# Side-chain changes in a nanobody designed against a DUF721 protein

The target, a DUF721 domain-containing protein from the Patescibacteria group: MQSISFFLDRFKKFSRPDIQIRESVSKAIKSEIGADVPEKDISVKEGVVYIKTHNSILKNELFLKKKNILDTIQNVCGIKNIRDIK

The starting binder, a nanobody (VHH): QVQLQESGGGLVQAGGSLRLSCAASGTTFNISAMGWYRQAPGKEREFVATILIDDFKNYADSVKGRFTISRDNAKNTVYLQMNSLKPEDTAVYYCAVFKRGPPLTLYWGQGTQVTVSS

Predicted starting complex, target first:
């Protein structure tokens, strides 16, 4: 009935501190696609997550599963201010 | 469909402890996370804690160090151990279950009341 995006709007004001964002992103990626992306390869700037990798298989999986990964970061990990993954 | 059965709420003195339980049944094979939200009278429902299938845990800042989330994978059950309870912890506590999608789907329990007296 109601989508996850509706619940995101109701919980936006309870964003988590930035110091845990990269660990949460790494765990969200592991949860959704089974890939191990270490925190050192993850950066966050202005609400956008950047994944540093030369692995073309990983890049393709991130692209295909982007929405699920974002939903997990926002709703499961409680990090409301992330809007994209590149 | 996922069915959620919550238990463990009640009335407790400030400084006391409670343990909440929530068992998930039905179609549980795609559960990615389980957790707890709470809603105090006159306030919006807020995030408390979640645990991913690999035991990665997330807590709201207001409960860190006092609350511990855990799960029993074999029983599809999530627990919230609440220590050092404060009157501001008074709320209805809702179990939440996240199933992988598309779309990611959130299922709620009926809630269990926790009341912390001063």
């Amino acid at each position: 009935m109601q989508s996850i995006s509706f619940f995101l709007d109701r919980f936006k004001k309870f964003s988590r501190p930035d110091i845990q964002i990269r660990e949460s992103v790494s765990k969200a990626i592991k949860s959704e696609i089974g890939a191990d992306v270490p925190e050192k390869d993850i950066s966050v700037k202005e609400g956008v997550v950047y994944i540093k990798t030369h692995n073309s298989i990983l890049k393709n999986e991130l692209f295909l599963k982007k929405k699920n990964i974002l939903d997990t970061i926002q709703n499961v990990c409680g990090i409301k201010n992330i809007r994209d993954i590149k | 469909q996922v069915q959620l059965q919550e238990s463990g709420g009640g009335l407790v003195q400030a400084g006391g402890s409670l343990r909440l339980s929530c068992a998930a049944s039905g179609t549980t094979f795609n559960i990615s996370a389980m957790g707890w939200y709470r809603q105090a009278p006159g306030k919006e429902r807020e995030f408390v804690a979640t645990i991913l299938i690999d035991d990665f845990k997330n807590y709201a800042d207001s409960v860190k160090g006092r609350f511990t989330i855990s799960r029993d994978n074999a029983k599809n059950t999530v627990y919230l151990q609440m220590n050092s309870l404060k009157p501001e912890d008074t709320a209805v506590y809702y179990c939440a279950v996240f199933k992988r999608g598309p779309p990611l789907t959130l299922y709620w329990g009926q809630g269990t009341q926790v009341t912390v007296s001063s």

The site considered here is mostly helical. It comprises target residues Q20, E23, S24, K27, K30, S31 and E32 in one stretch, and D71, T72, N75, V76, C77 and the loop residue G78 in another. Numbering runs sequentially along each chain and follows no antibody scheme.

Every structure and binding outcome described here is computed, not measured. Each trial modifies the working design, meaning the best design so far. At the outset this is the starting nanobody, which has no reliable modelled position on the target.

## 1. T50V, L52Y and P102Y

With T50V and L52Y in CDR2 and P102Y in CDR3, the nanobody comes out behind in the prediction. The changes replace a hydroxyl with a methyl group and add two bulky rings. Neither design has a dependable pose, so contacts cannot explain the result.

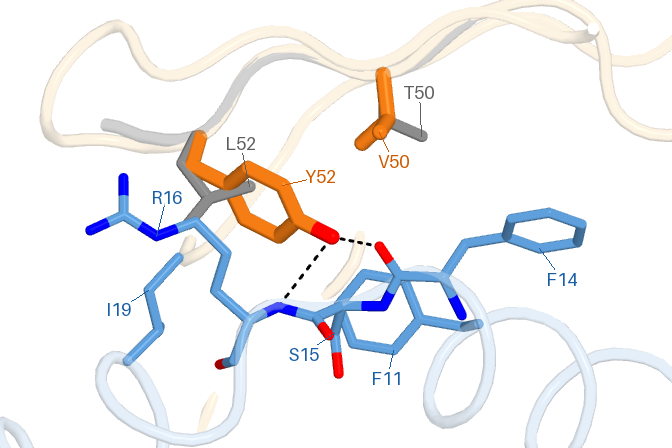
L52Y and T50V near target F11, F14, S15, R16 and I19, with the old binder laid onto the new pose, old side chains in gray, new ones in orange and target residues in blue. Here and below, any dashes link polar atoms that lie close in one sampled model; the discussion ignores those that don't recur across predictions.

## 2. R100Y

R100Y in CDR3 gives a poorer predicted binder. Exchanging a flexible, positive side chain for an aromatic one leaves the placement uncertain, with no trustworthy contacts to interpret.

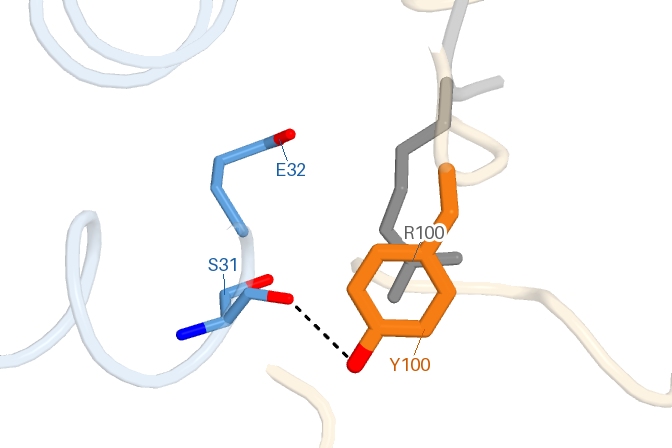
R100Y with target S31 and E32.

## 3. N58Y

The CDR2 change N58Y is disfavored by the calculation. A large ring replaces a small amide, but no clear binding mode emerges to show why this is costly. The starting sequence remains the working design.

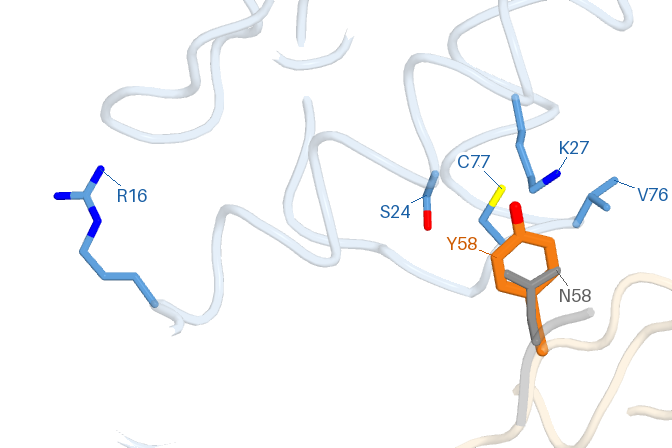
N58Y with target R16, S24, K27, V76 and C77.

## 4. T50S

With T50S in CDR2, the nanobody is predicted to bind better. It now has a well-defined pose, in which its S50 forms a hydrogen bond to the backbone of target V76. Serine keeps threonine's hydroxyl but lacks its methyl group, which may allow an easier fit against the target. S50 is carried forward.

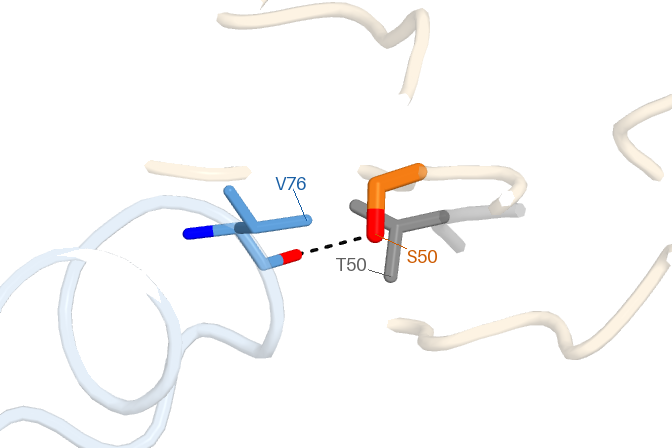
T50S beside target V76.

## 5. F56L

F56L in CDR2 comes out far behind in the prediction. In the working design, F56 lies against target E23, S24 and K27, whereas the leucine variant cannot be placed reliably. A broad ring probably covers the carbon portions of these polar side chains better than a smaller, branched group does. The binder keeps F56.

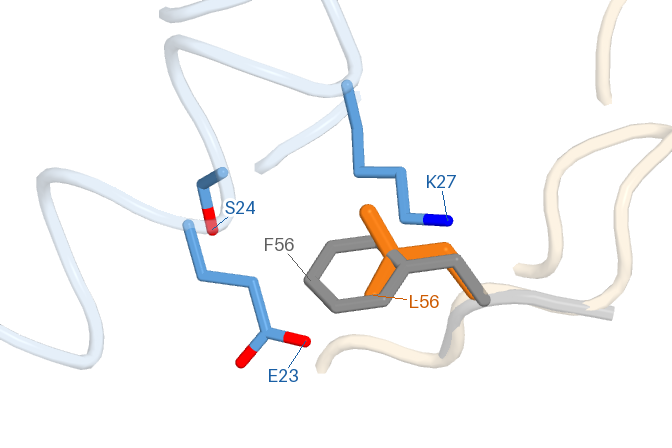
F56L overlaid on the earlier pose, with target E23, S24 and K27.

## 6. R100Y and P102N

The CDR3 pair R100Y and P102N is favored by the calculation. Binder R100 hydrogen-bonds to the backbone of target S31, while its replacement, Y100, rests on target S31, T72 and V76. Where binder P102 only grazes target N68, N102 forms a hydrogen bond to it, as does the neighboring G101 backbone. Binder L52 loses contact with target V76.

R100Y alone is disfavored in trial 2, so its value may depend on S50 or N102, or the gain may come from N102 itself. Both changes enter the working design.

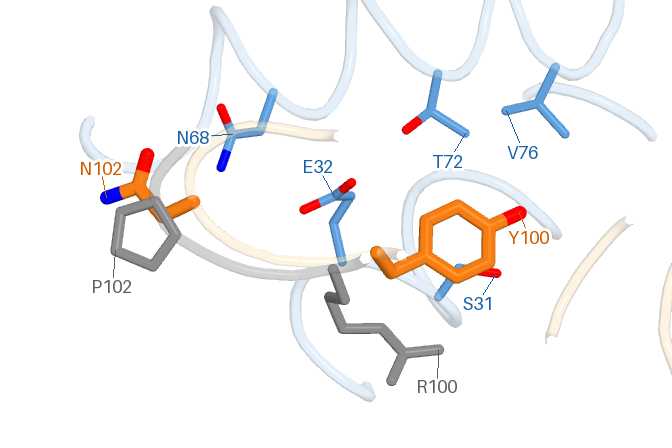
R100Y and P102N with target S31, E32, N68, T72 and V76.

## 7. L52N, D54N and F98Y

Combining L52N and D54N in CDR2 with F98Y in CDR3 yields a much poorer predicted binder. Beforehand, binder L52 touches target K27, D54 forms a salt bridge with that same lysine, and F98 meets target N75 and V76. Afterward there is no dependable pose. Losing a hydrophobic side chain, removing a charge or adding a hydroxyl near a valine could each contribute. None of the changes is kept.

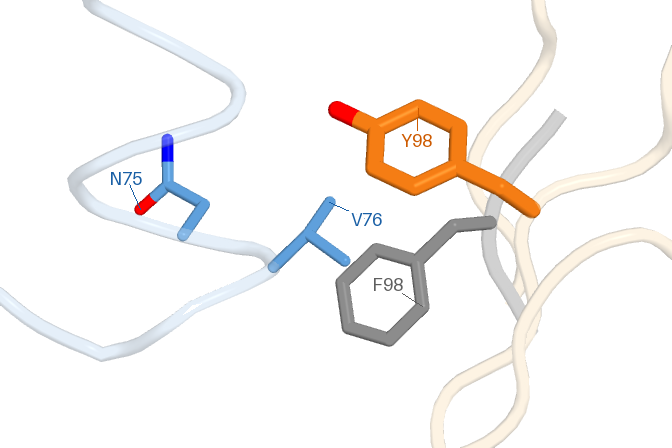
F98Y overlaid on the earlier pose, with target N75 and V76.

## 8. S50H and F56M

The variant carrying S50H and F56M, both in CDR2, is predicted to bind far worse. The working design's S50 hydrogen bond to target V76 and its F56 packing against target E23, S24 and K27 give way to an uncertain placement. Histidine may be too large for the serine's space, and methionine, like leucine earlier, lacks a flat ring. The two effects cannot be separated, and both changes are dropped.

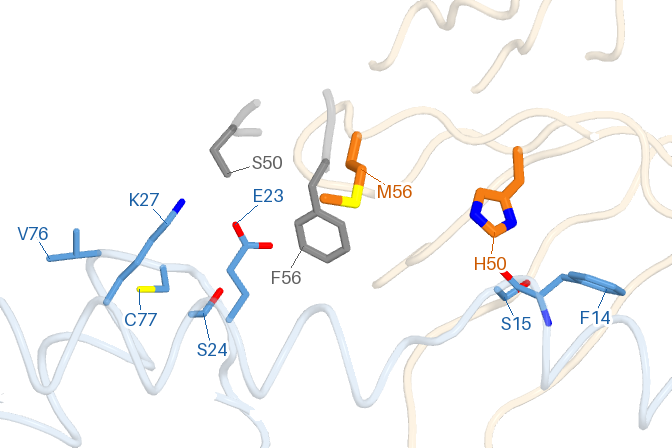
F56M and S50H with target residues including E23, S24, K27, V76 and C77.

## 9. T28I, F29S and L52F

Together, T28I and F29S in CDR1 and L52F in CDR2 come out ahead in the prediction. Neither CDR1 position makes a consistent target contact before or after. Binder L52 touches only target K27, but F52 also reaches target V76 and C77, spanning both stretches of the site. Meanwhile CDR3 gives up the Y100 contact with target T72, the N102 hydrogen bond to target N68 and the L104 contact with target V76.

The ring's wider hydrophobic coverage is a plausible explanation, although this trial does not isolate it. All three changes are carried forward.

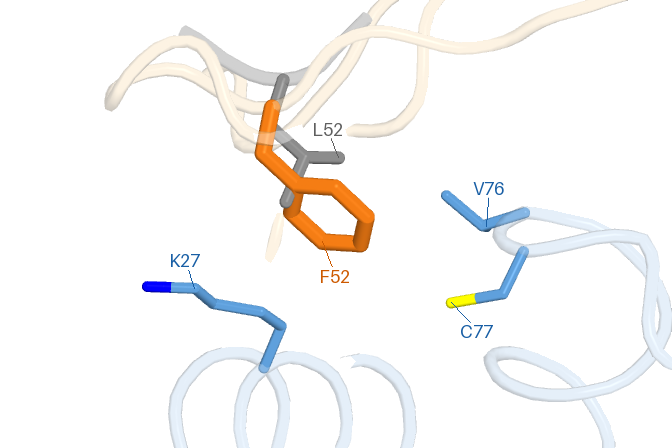
L52F with target K27, V76 and C77.

## 10. F52Q

F52Q in CDR2 is strongly disfavored by the calculation. It removes the ring that lies across target K27, V76 and C77, and the pose is no longer well defined. A polar amide seems ill suited to a patch formed by valine, cysteine and the hydrocarbon stem of lysine, consistent with the asparagine variant in trial 7. The working design retains F52.

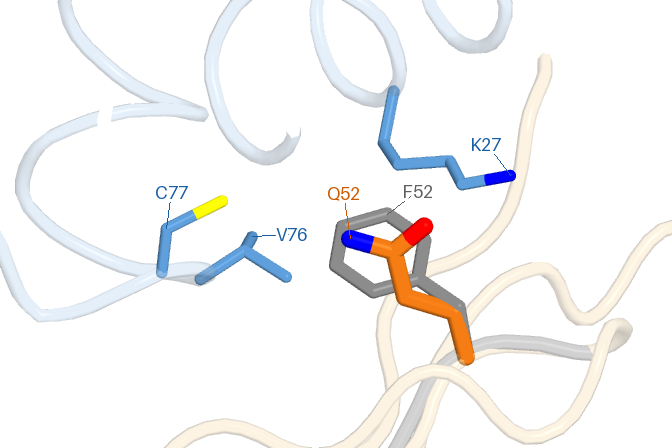
F52Q overlaid on the earlier pose, with target K27, V76 and C77.

## 11. D54E

D54E in CDR2 makes a poorer predicted binder. Aspartate pairs with target K27, but glutamate finds no lasting partner, and the pose shifts. Binder F52 moves off target K27 and picks up target S31 and T72. Target Q20 loses its contacts with binder F56 and the K57 backbone, and instead hydrogen-bonds to binder K64. Because the charge is unchanged, the extra methylene probably upsets the geometry of the salt bridge. D54 stays.

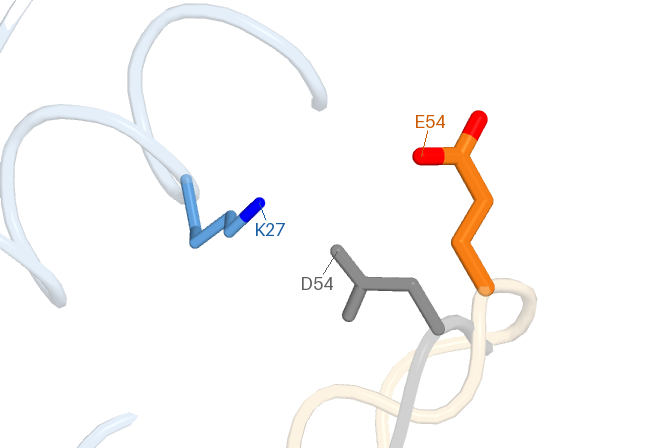
D54E with target K27.

## 12. K57R, F98L and L104K

With K57R in CDR2 and F98L and L104K in CDR3, the design is predicted to bind better. Binder position 57 keeps its hydrogen bond to target Q20, made through the backbone and thus available to either residue. L98 preserves the packing of F98 against target V76. Position 104 switches from target D71 to target E32, bringing a positive side chain near an acid, though without a salt bridge. Binder framework residue Y37 also gains packing against target N75, perhaps because the smaller L98 leaves room. All three changes join the working design.

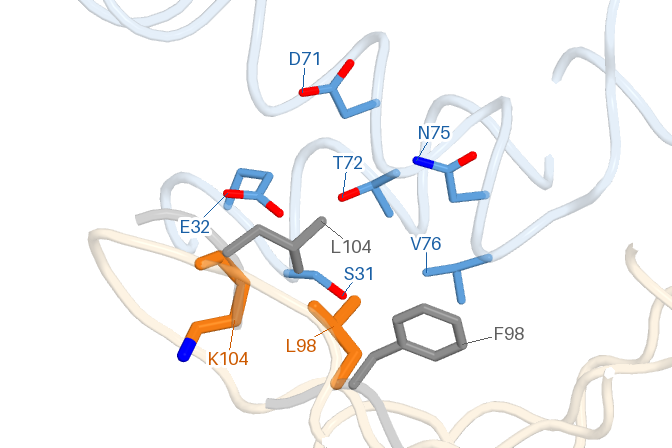
L104K and F98L with target S31, E32, D71, T72, N75 and V76.

## 13. L98F and K104L

The CDR3 reversions L98F and K104L put the design far behind in the prediction. Binder F98 touches target N75 as well as V76, and position 104 returns from target E32 to D71. Binder F52 gains contact with target T72, and the G101 backbone bonds to target N68. However, the binder loses its S32 hydrogen bond to target S31, its Y37 packing against target N75 and its F56 contact with target Q20.

Since R57 is present in both designs, the L98 and K104 pair evidently matters, although the share of each is unresolved. Both are retained.

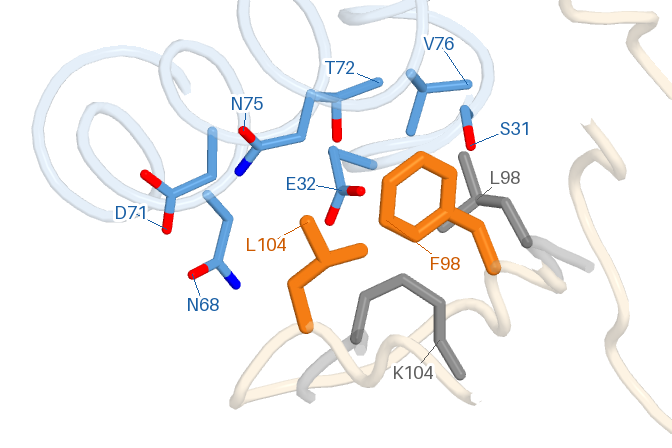
K104L and L98F with target residues including E32, D71, N75 and V76.

## 14. S32N and S50T

S32N in CDR1 with S50T in CDR2 produces a far poorer predicted binder. Binder S32 hydrogen-bonds to target S31, which N32 merely brushes. T50 keeps the hydrogen bond to the target V76 backbone but loses serine's packing against that residue, and binder Y37 no longer rests on target N75. Both substitutes may be too bulky for a close approach, a reading that trial 4 supports for position 50. The serines remain.

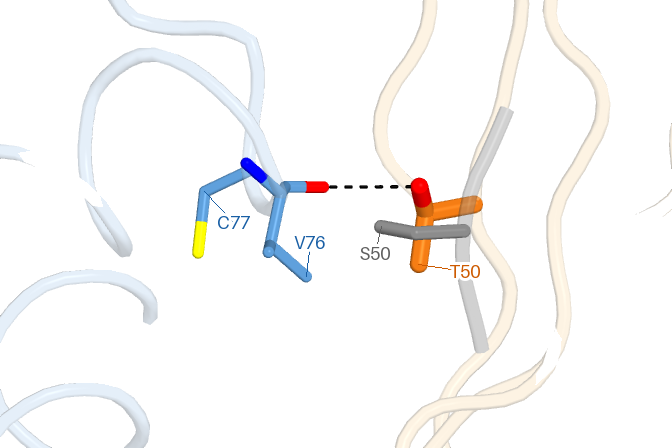
S50T with target V76 and C77.

## 15. D54N

With D54N alone in CDR2, the nanobody is predicted to bind much worse. Its D54 both lies against target K27 and forms a salt bridge with it, whereas the asparagine variant has no reliable pose. The two side chains are nearly the same size, which points to the negative charge as the important feature. Taken with D54E, this suggests that charge and length both count. The working design is unchanged.

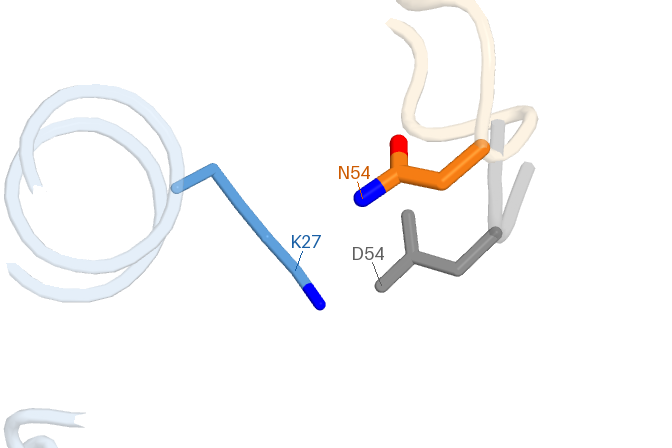
D54N with target K27.

## 16. L98F, Y100L and L106A

The CDR3 changes L98F, Y100L and L106A are jointly disfavored by the calculation. Binder F98 again adds target N75 to its V76 contact. L100 scarcely reaches target S31, where tyrosine packs, and A106 loses leucine's contact with target V76. New packing appears between binder F52 and target T72, and between binder P103 and target N68 and D71.

The same contacts of binder S32, Y37 and F56 disappear as in trial 13. That recurrence implicates the shared L98F, although the smaller residues at 100 and 106 may also carry a cost. None of the three is adopted.

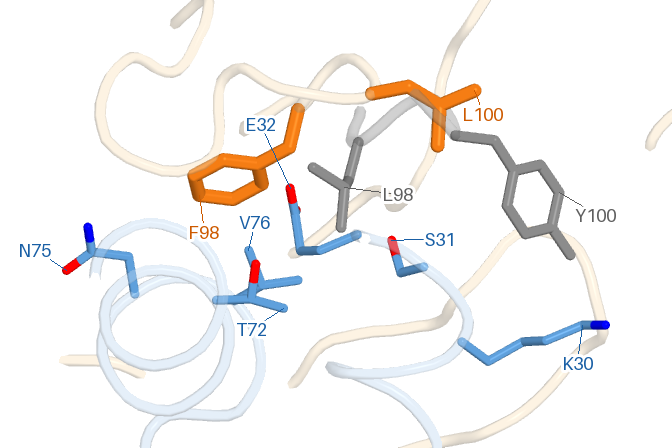
L98F and Y100L with target K30, S31, E32, T72, N75 and V76.

## 17. L98K

L98K in CDR3 gives a better predicted binder. Like leucine, the lysine lies against target V76, but it also forms a salt bridge with target E32, which binder K104 ceases to touch. Lysine appears to suit this boundary between nonpolar and acidic surface, since its carbon chain supplies packing while its tip supplies a complementary charge. K98 is kept.

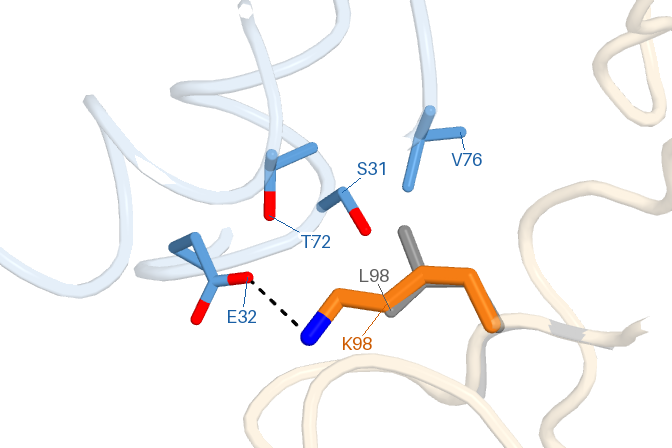
L98K with target S31, E32, T72 and V76.

## The resulting design

The design from trial 17 is the best overall and comes out far ahead of the starting nanobody in the prediction, with a confidently modelled interface. It carries T28I, F29S, T50S, L52F, K57R, F98K, R100Y, P102N and L104K.

Its sequence: QVQLQESGGGLVQAGGSLRLSCAASGTISNISAMGWYRQAPGKEREFVASIFIDDFRNYADSVKGRFTISRDNAKNTVYLQMNSLKPEDTAVYYCAVKKYGNPKTLYWGQGTQVTVSS

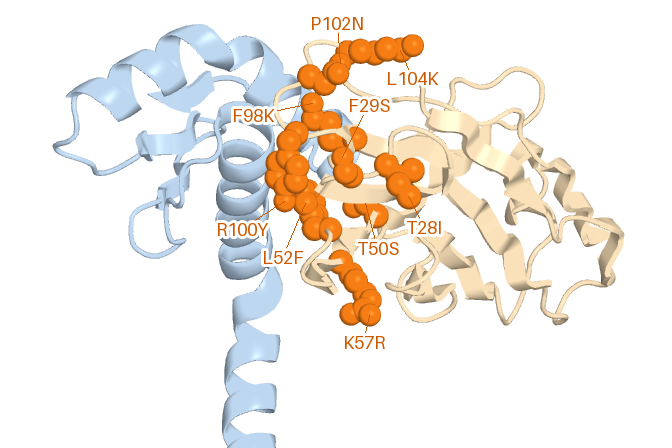
The whole final complex, with the target in pale blue, the binder in pale orange and side chains that differ from the start as orange spheres.

## What this target wants from a binder

The predictions favor nonpolar packing around target V76 and C77, flanked by charge pairs with target K27 and E32. In binder CDR2, they favor a small serine at 50 that bonds to the target V76 backbone, phenylalanine at 52 across target K27, V76 and C77, a short acid at 54 facing target K27, and phenylalanine at 56 along the target's helical Q20 to K27 stretch. In CDR3, they favor lysine at 98, which serves both target V76 and E32.

Other modelled contacts are less directly tested. Binder S32, Y100 and the G101 backbone engage target S31, while binder N58 and the R57 backbone hydrogen-bond to target Q20. Binder Y37, F47 and L106 meet the target segment from N75 to G78.

The calculations argue against a polar amide at binder position 52, a neutral or longer side chain at 54 and loss of the ring at 56. Extra bulk at 50 is also disfavored, as are asparagine at 32 and an aromatic residue at 98, although those last two conclusions rest on combined changes.